# Designing a minibinder for an anti-sigma factor antagonist

The target is an anti-sigma factor antagonist from Chloroflexota.

Target sequence: MVFKTRCYSNMMVLELNGRFDAHVAPMVAEWFERTATIPTPRVTVNLAGVQFIDSSALATLIQAMKRYRQQQGDVYLCNLQQSVRIIFELTQLEKAFTIFATEEEATKPV

Starting binder: SNFSDDELEERIQDIPAIFDPLAPITADELNALVEFLQELFEKAGGGSEKKIKREGRAYADENLPDLSDDQKDELLSRLFRVFERRARRQ

The two are predicted to dock like this:
């Protein structure tokens, strides 16, 4: 798993590449925890390089989203491949997140 | 999002049951099953649930040997509901 970070004026982007599973989930959770020190944290997770997520990955994303929303921020998702999109649809969580087709759309100034 | 805390909790409680049949298979295997079922669902114009589950089960018996009978049935039922929801949104 390779993590890349990009800073935009209005939010940060976390780009994940590889499998997002229980092996990686703690490291991603720590990244969200560190980033939550920003007042009103906003993060887009770019999943273009991710073909697989498991229940640990989902739990990580859900917990981050709930925490960030409590701080008046949010966690967005973008670039979902079909294998990942189907998992969100199976769990019926695709409507819990704000999901963009592309990083460009997710990072447009408000 | 559009979810209340109660609605989100309902989805969270179901996650273990959903991932049970996914654990023994690869992302490529899941994608192949989804593509097969999606094509089948589209040919049938929404399709008969009975026909789609029967043909989906024959596919799973041939191509997903690491799933138990119960896992195959559960996964197919949930995927059918996904395709139903997709059709309603269109």
């Amino acid at each position: 798993m390779v993590f890349k970070t990009r800073c935009y004026s209005n939010m940060m982007v976390l780009e994940l590449n590889g499998r997002f599973d229980a092996h990686v989930a703690p490291m991603v959770a720590e990244w969200f925890e560190r980033t939550a020190t920003i007042p009103t944290p906003r993060v887009t997770v770019n999943l273009a390089g991710v073909q697989f997520i498991d229940s640990s990955a989902l739990a990580t994303l859900i917990q981050a989203m709930k925490r960030y929303r409590q701080q008046q921020g949010d966690v967005y998702l973008c670039n979902l491949q079909q294998s990942v999109r189907i998992i969100f649809e199976l769990t019926q969580l695709e409507k819990a997140f704000t999901i963009f087709a592309t990083e460009e759309e997710a990072t447009k100034p408000v | 999002s559009n979810f209340s805390d109660d609605e989100l909790e309902e989805r969270i409680q179901d996650i273990p049951a959903i991932f049970d049949p996914l654990a023994p298979i690869t992302a490529d295997e899941l994608n192949a099953l989804v593509e097969f079922l999606q094509e089948l669902f589209e040919k049938a114009g929404g399709g008969s649930e009975k026909k789609i589950k029967r043909e989906g089960r024959a596919y799973a018996d041939e191509n997903l040997p690491d799933l138990s009978d119960d896992q195959k049935d559960e996964l197919l039922s949930r995927l059918f509901r996904v395709f139903e929801r997709r059709a309603r949104r269109q």

All structures and binding effects described here are computed predictions, not measurements.

## Step 1

What does L30I+R86I, in binder helices 2 and 4, do to the starting design?

Result: Predicted binding is much weaker. Binder L30 originally rests on target I86, and binder R86 forms a salt bridge with target E89. The variant has no reliable placement. Isoleucine cannot form that bridge, but either substitution could be responsible.

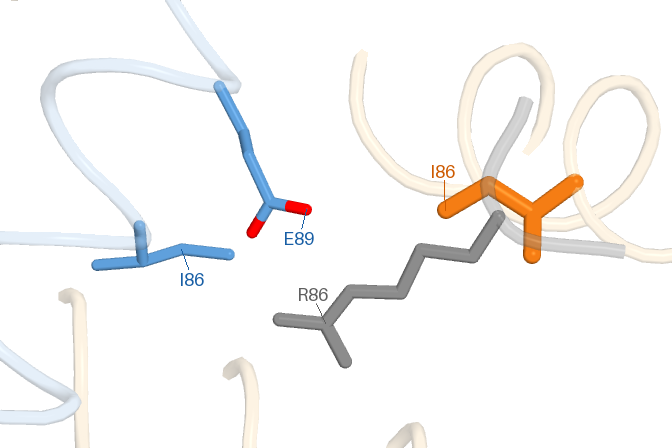
R86I overlaid on the earlier pose, with the old side chain gray, the new one orange and target I86 and E89 blue. Here and below, any dashes link polar atoms that lie close in one sampled model; only those that persist from model to model count as bonds in the text.

## Step 2

How does R11D+L79P, in helices 1 and 4, fare?

Result: The pair is predicted to be strongly deleterious, and its binding mode is uncertain. Beforehand, binder R11 lies against target Q92 and L93, and binder L79 against target I86 and L90. Aspartate shortens the side chain and reverses its charge, while proline may distort helix 4.

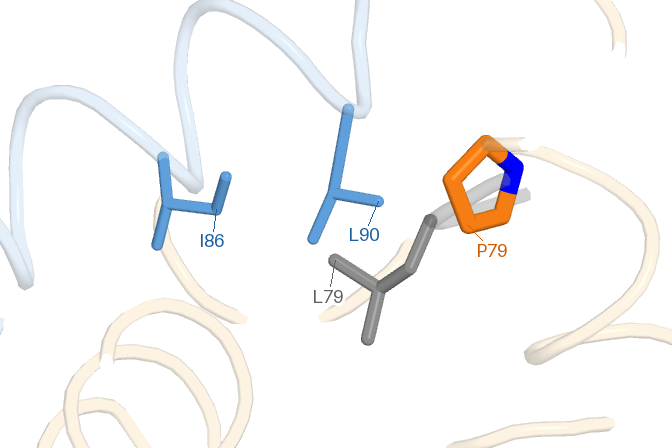
L79P overlaid on the earlier pose, beside target I86 and L90.

## Step 3

What if F19L+L30Y removes a ring from helix 1 and adds one to helix 2?

Result: The exchange is predicted to be neutral, so the start remains the running best. Binder residue 19 keeps target S55 and I87 but trades D54 and L58 for L90 and T91. Binder Y30 leaves target I86 for F52, S83 and I87, and hydrogen-bonds to the S83 backbone as binder N31 loses its own bond there. Gains and losses may cancel.

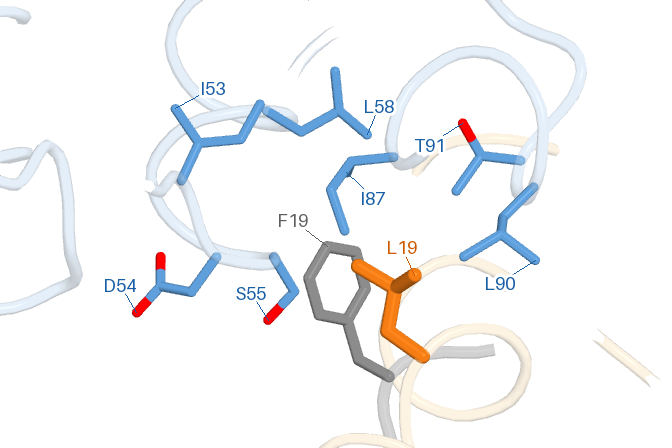
F19L with target D54, S55, L58, I87, L90 and T91.

## Step 4

What follows from R11Y+V34L, in helices 1 and 2?

Result: It is computed to be highly unfavorable. Binder Y11 still meets target Q92 and L93, and the longer binder L34 reaches target Q82 as well as I86. These contacts do not explain the decline.

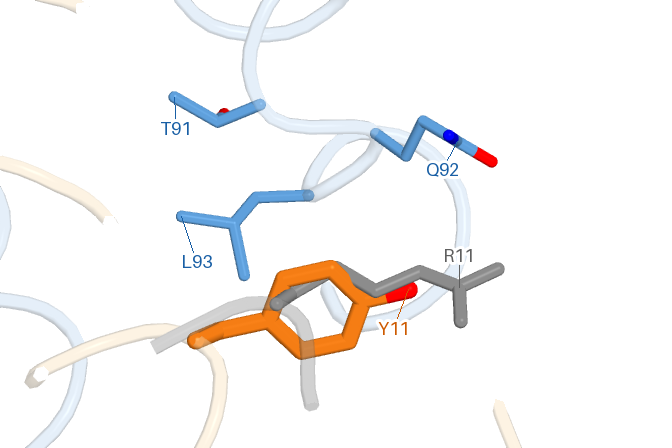
R11Y with target T91, Q92 and L93.

## Step 5

How do helices 1 and 4 take L8V+R86P?

Result: Predicted binding is far weaker, with no dependable model of the complex. Valine shortens binder L8, which leans on target K66. Proline removes the charge that pairs with target E89 and could also bend its helix.

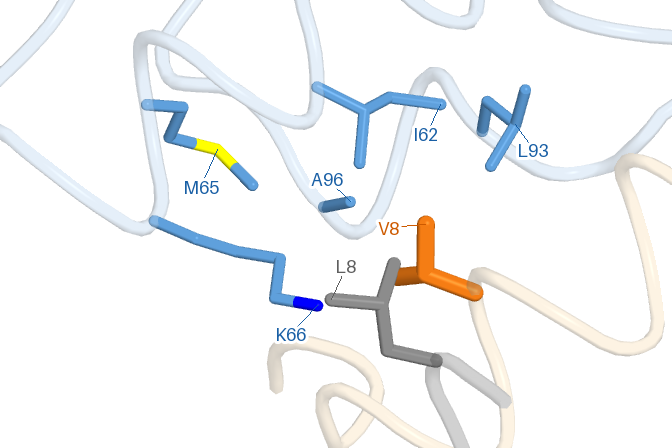
L8V with target I62, M65, K66, L93 and A96.

## Step 6

What happens when R11S+R86E replaces two binder arginines?

Result: This is predicted to weaken binding greatly. The new contacts are uncertain, but serine is probably too short to cover target Q92 and L93 as binder R11 does. Glutamate would put a negative charge beside target E89, plausibly turning attraction into repulsion.

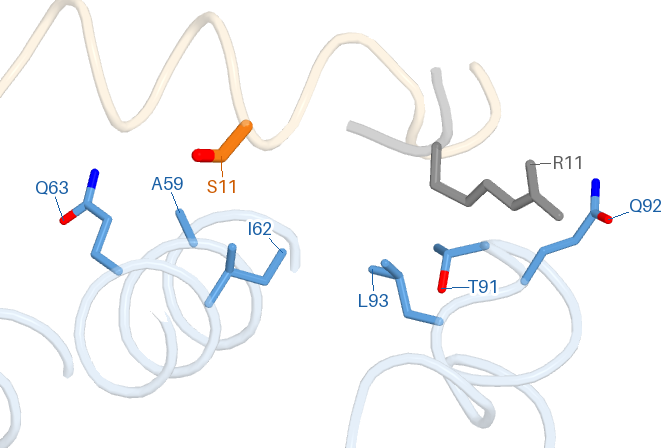
R11S overlaid on the earlier pose, near target T91, Q92 and L93.

## Step 7

What comes of Q38D+F41L, both in helix 2?

Result: Predicted binding is stronger, and both substitutions enter the running best. Binder Q38 only grazes target Q82, and neither binder F41 nor the two replacements hold a lasting target contact. Elsewhere, binder N31 gains a hydrogen bond to target Q82. The benefit may be indirect, through how helix 2 sits, and cannot be assigned to either substitution.

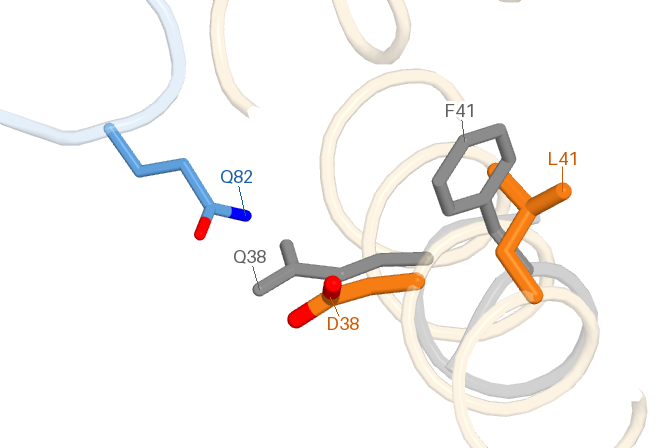
Q38D+F41L with target Q82.

## Step 8

On this new background, what does L79F+R86E do in helix 4?

Result: It is predicted to be severely deleterious, and the binder cannot be placed reliably. As in step 6, glutamate replaces the salt-bridge partner of target E89. Phenylalanine may also fit poorly where binder L79 meets target L90.

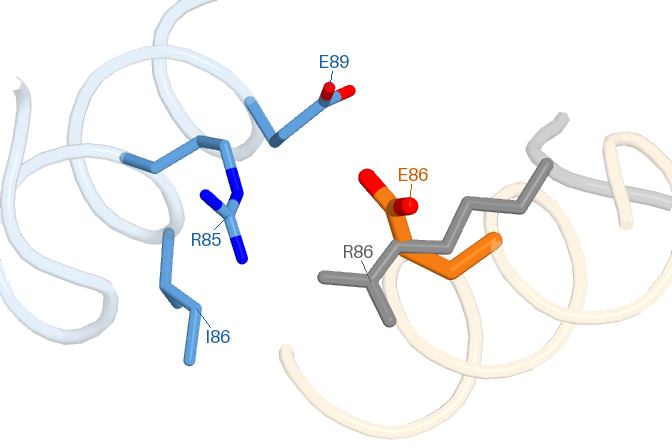
R86E with target R85, I86 and E89.

## Step 9

What about F3L+R11I, in the opening loop and helix 1?

Result: Predicted binding is essentially unchanged, and the pair is not kept. Binder L3 preserves the contacts with target K95 and A96, and binder I11 those with target Q92 and L93. Nonpolar packing may matter more at these positions than a ring or a positive charge.

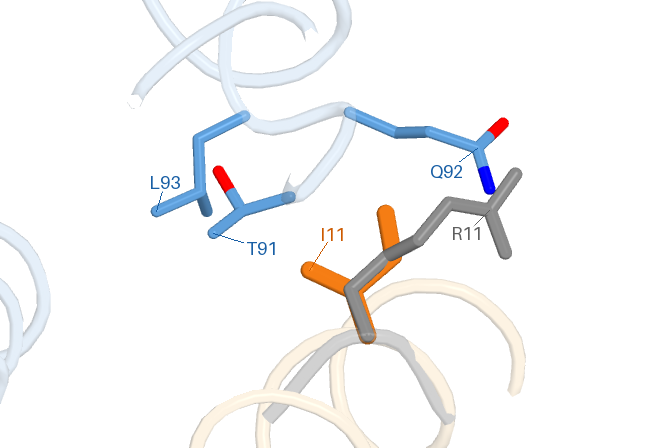
R11I with target T91, Q92 and L93.

## Step 10

How does S1T+L22F, at the N-terminus and in helix 1, compare?

Result: It is computed to be very unfavorable. Binder T1 gains hydrogen bonds with target R69 and K95, which serine only brushes. However, binder F22 loses leucine's hold on target I87 and L90, and binder I18 and F19 lose target L90 and L58, respectively. The lost hydrophobic packing seems to outweigh the new bonds.

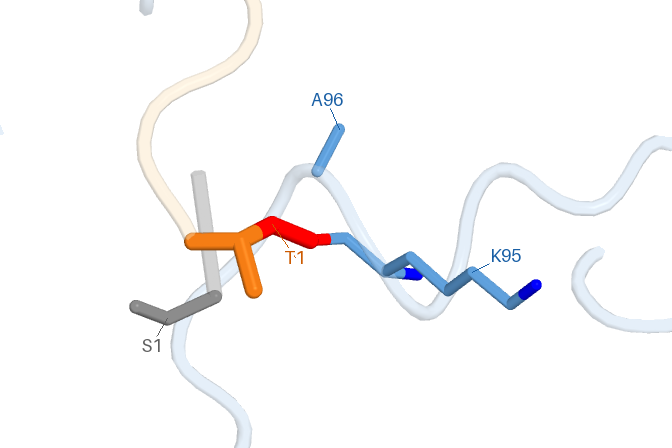
S1T with target K95 and A96.

## Step 11

Does S1R+E35N, at the N-terminus and in helix 2, shift the prediction?

Result: The pair is predicted to be neutral, and the running best stands. Binder R1 hardly reaches target K95, while binder N35 turns a glancing contact with target Q82 into a hydrogen bond. Such a bond may add little because water offers competing partners.

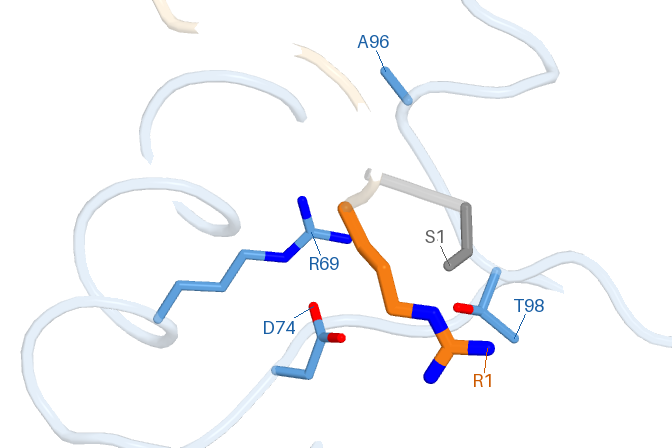
S1R near target R69, D74, A96 and T98, with the old binder overlaid on the new pose.

## Step 12

What does helix 4 make of L79P+V82T?

Result: Predicted binding is much weaker, and no trustworthy pose emerges. Binder L79 and V82 normally both cover target L90, with V82 also touching target E89. Proline lacks the backbone hydrogen-bond donor a helix uses, and threonine brings a hydroxyl to a largely nonpolar contact, so both could contribute.

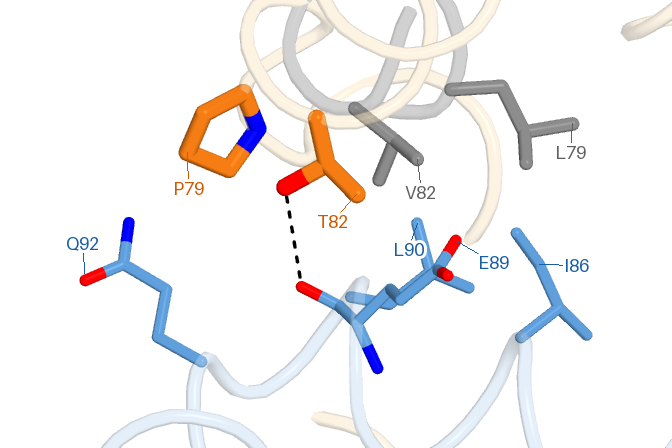
L79P+V82T with target I86, E89, L90 and Q92.

## Step 13

What if L22Y+N31R enlarges side chains in helices 1 and 2?

Result: The change is predicted to be strongly deleterious, leaving the interface unresolved. Tyrosine may fit poorly against target I87 and L90, echoing phenylalanine in step 10. Arginine may be too long to reproduce binder N31's hydrogen bonds to target Q82 and the S83 backbone.

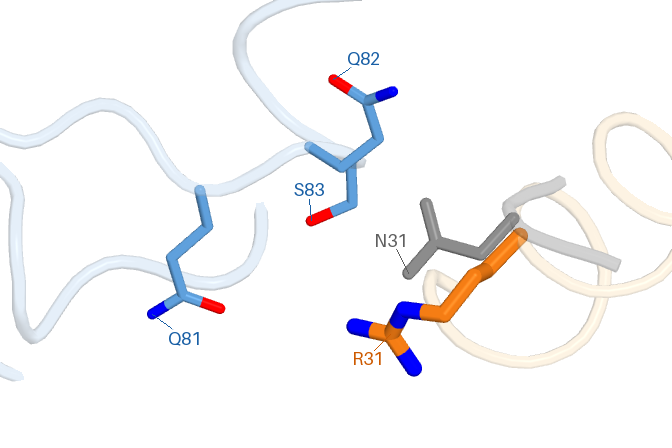
N31R with target Q81, Q82 and S83.

## Step 14

Where does F3Y+L30F, in the opening loop and helix 2, lead?

Result: It is computed to be highly unfavorable. Binder Y3 adds a hydrogen bond to the target Q92 backbone, and binder F30 extends beyond target I86 to I87 and L90. Meanwhile, binder L22 loses target L90, and binder N31 its bond to target Q82. The new ring may displace its neighbours, though these losses need not explain so large a drop.

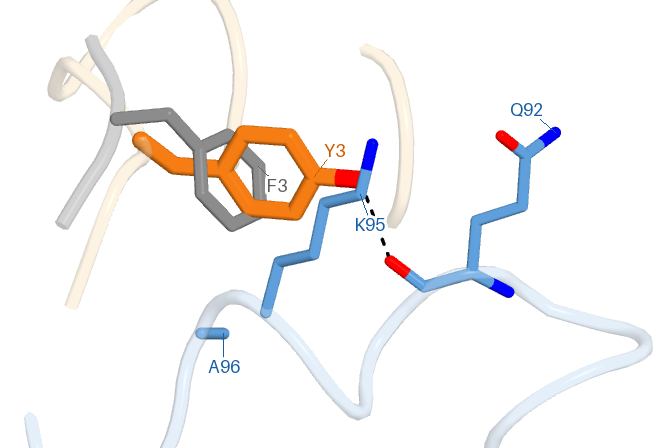
F3Y with target Q92, K95 and A96.

## Step 15

How does the binder respond to R11E+L30A, in helices 1 and 2?

Result: The pair is predicted to weaken binding sharply, with no clear docking position. Alanine probably gives up leucine's packing against target I86. Glutamate may be unwelcome beside target Q92 and L93, as aspartate may be in step 2.

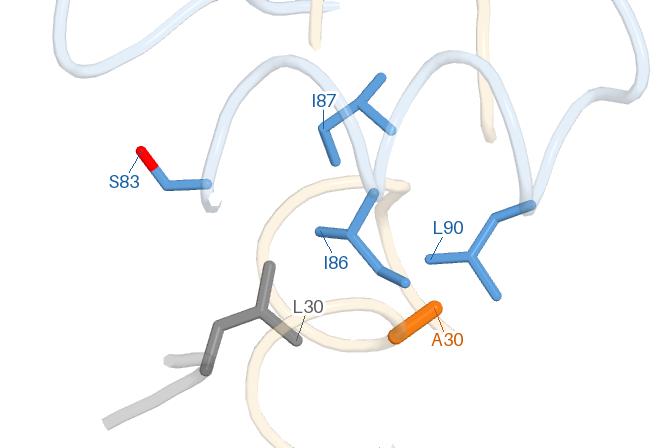
L30A overlaid on the earlier pose, with target S83, I86, I87 and L90.

## Step 16

What is the effect of S1W+A27L, at the N-terminus and in helix 2?

Result: Predicted binding is far weaker. Originally, binder S1 just skims target R69 and K95, as binder A27 does target Q51 and S83. Larger side chains might crowd these edges, but the variant's pose is too uncertain to tell.

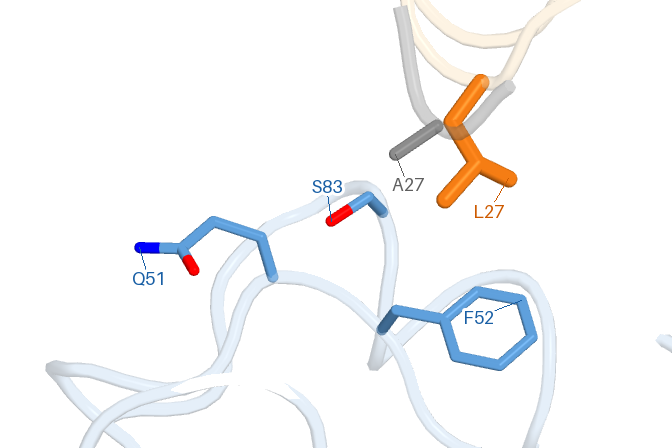
A27L with target Q51, F52 and S83.

## Step 17

How does L30I+V82A, in helices 2 and 4, turn out?

Result: It is predicted to be very deleterious, and the new contacts cannot be established. Isoleucine branches closer to the backbone than leucine and may meet target I86 less well. Alanine offers less surface than valine to target E89 and L90. Staying nonpolar is apparently not enough.

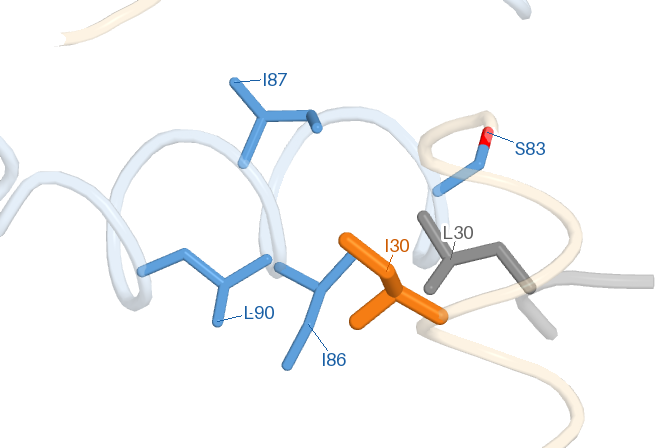
L30I overlaid on the earlier pose, with target S83, I86, I87 and L90.

## Step 18

What happens when L8W+V34L adds bulk to helices 1 and 2?

Result: The pair is predicted to strengthen binding and becomes the running best. Where binder L8 touches only target K66, W8 spreads across target I62, M65, K66, L93 and A96, a mostly nonpolar patch suited to a broad ring. Binder L34 adds target Q82 to I86, and binder S1 gains a backbone hydrogen bond with target K95. Some packing is lost, including binder I12 on target I62 and binder L22 on target L90. Since V34L also appears in the unfavorable step 4, tryptophan is a plausible driver, but neither substitution is tested alone.

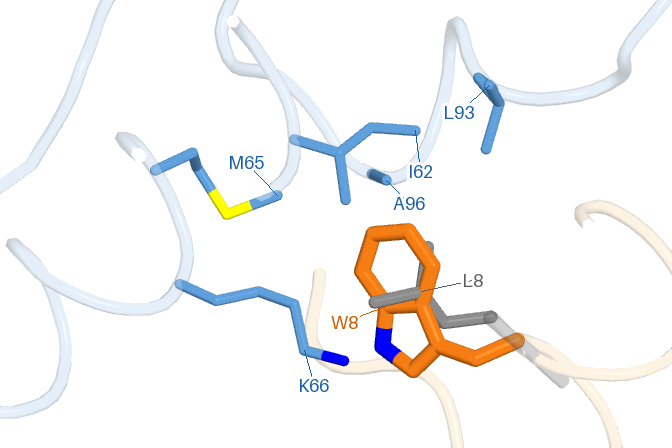
L8W with target I62, M65, K66, L93 and A96.

## What this target wants

The best design overall carries L8W+V34L+Q38D+F41L. Its interface is confidently modelled, and its predicted binding is stronger than the start's.

Final sequence: SNFSDDEWEERIQDIPAIFDPLAPITADELNALLEFLDELLEKAGGGSEKKIKREGRAYADENLPDLSDDQKDELLSRLFRVFERRARRQ

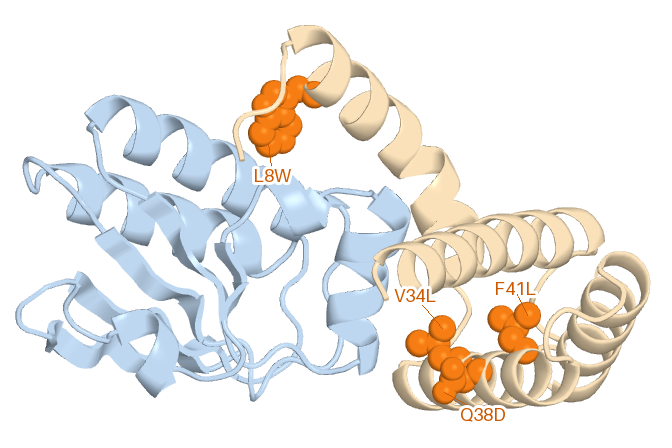
The whole final complex, with the target pale blue, the binder pale orange and the substituted side chains as orange spheres.

The predictions favor hydrophobic cover over target I86, I87 and L90, supplied by binder I18, F19, L30, L34, L79 and V82. They also favor a second packing site, with binder W8 on the patch around target I62 and L93, flanked by F3 and R11. Leucine at binder position 3 with isoleucine at 11 is tolerated.

Among polar contacts, the favored design keeps binder N31 and R85 hydrogen-bonded to the target backbone at S83 and E89, respectively. Positive charge complements the target's acids: binder R86 pairs with target E89, and binder R89 with target E89 and E94.

The predictions disfavor pairs that replace binder R86, put proline in helix 4, place an aromatic ring at 22, put an acid at 11, or make 82 smaller or polar. Leucine is the safest choice at binder position 30, although tyrosine is tolerated alongside F19L. Because every step changes two residues, these single-position preferences remain inferences.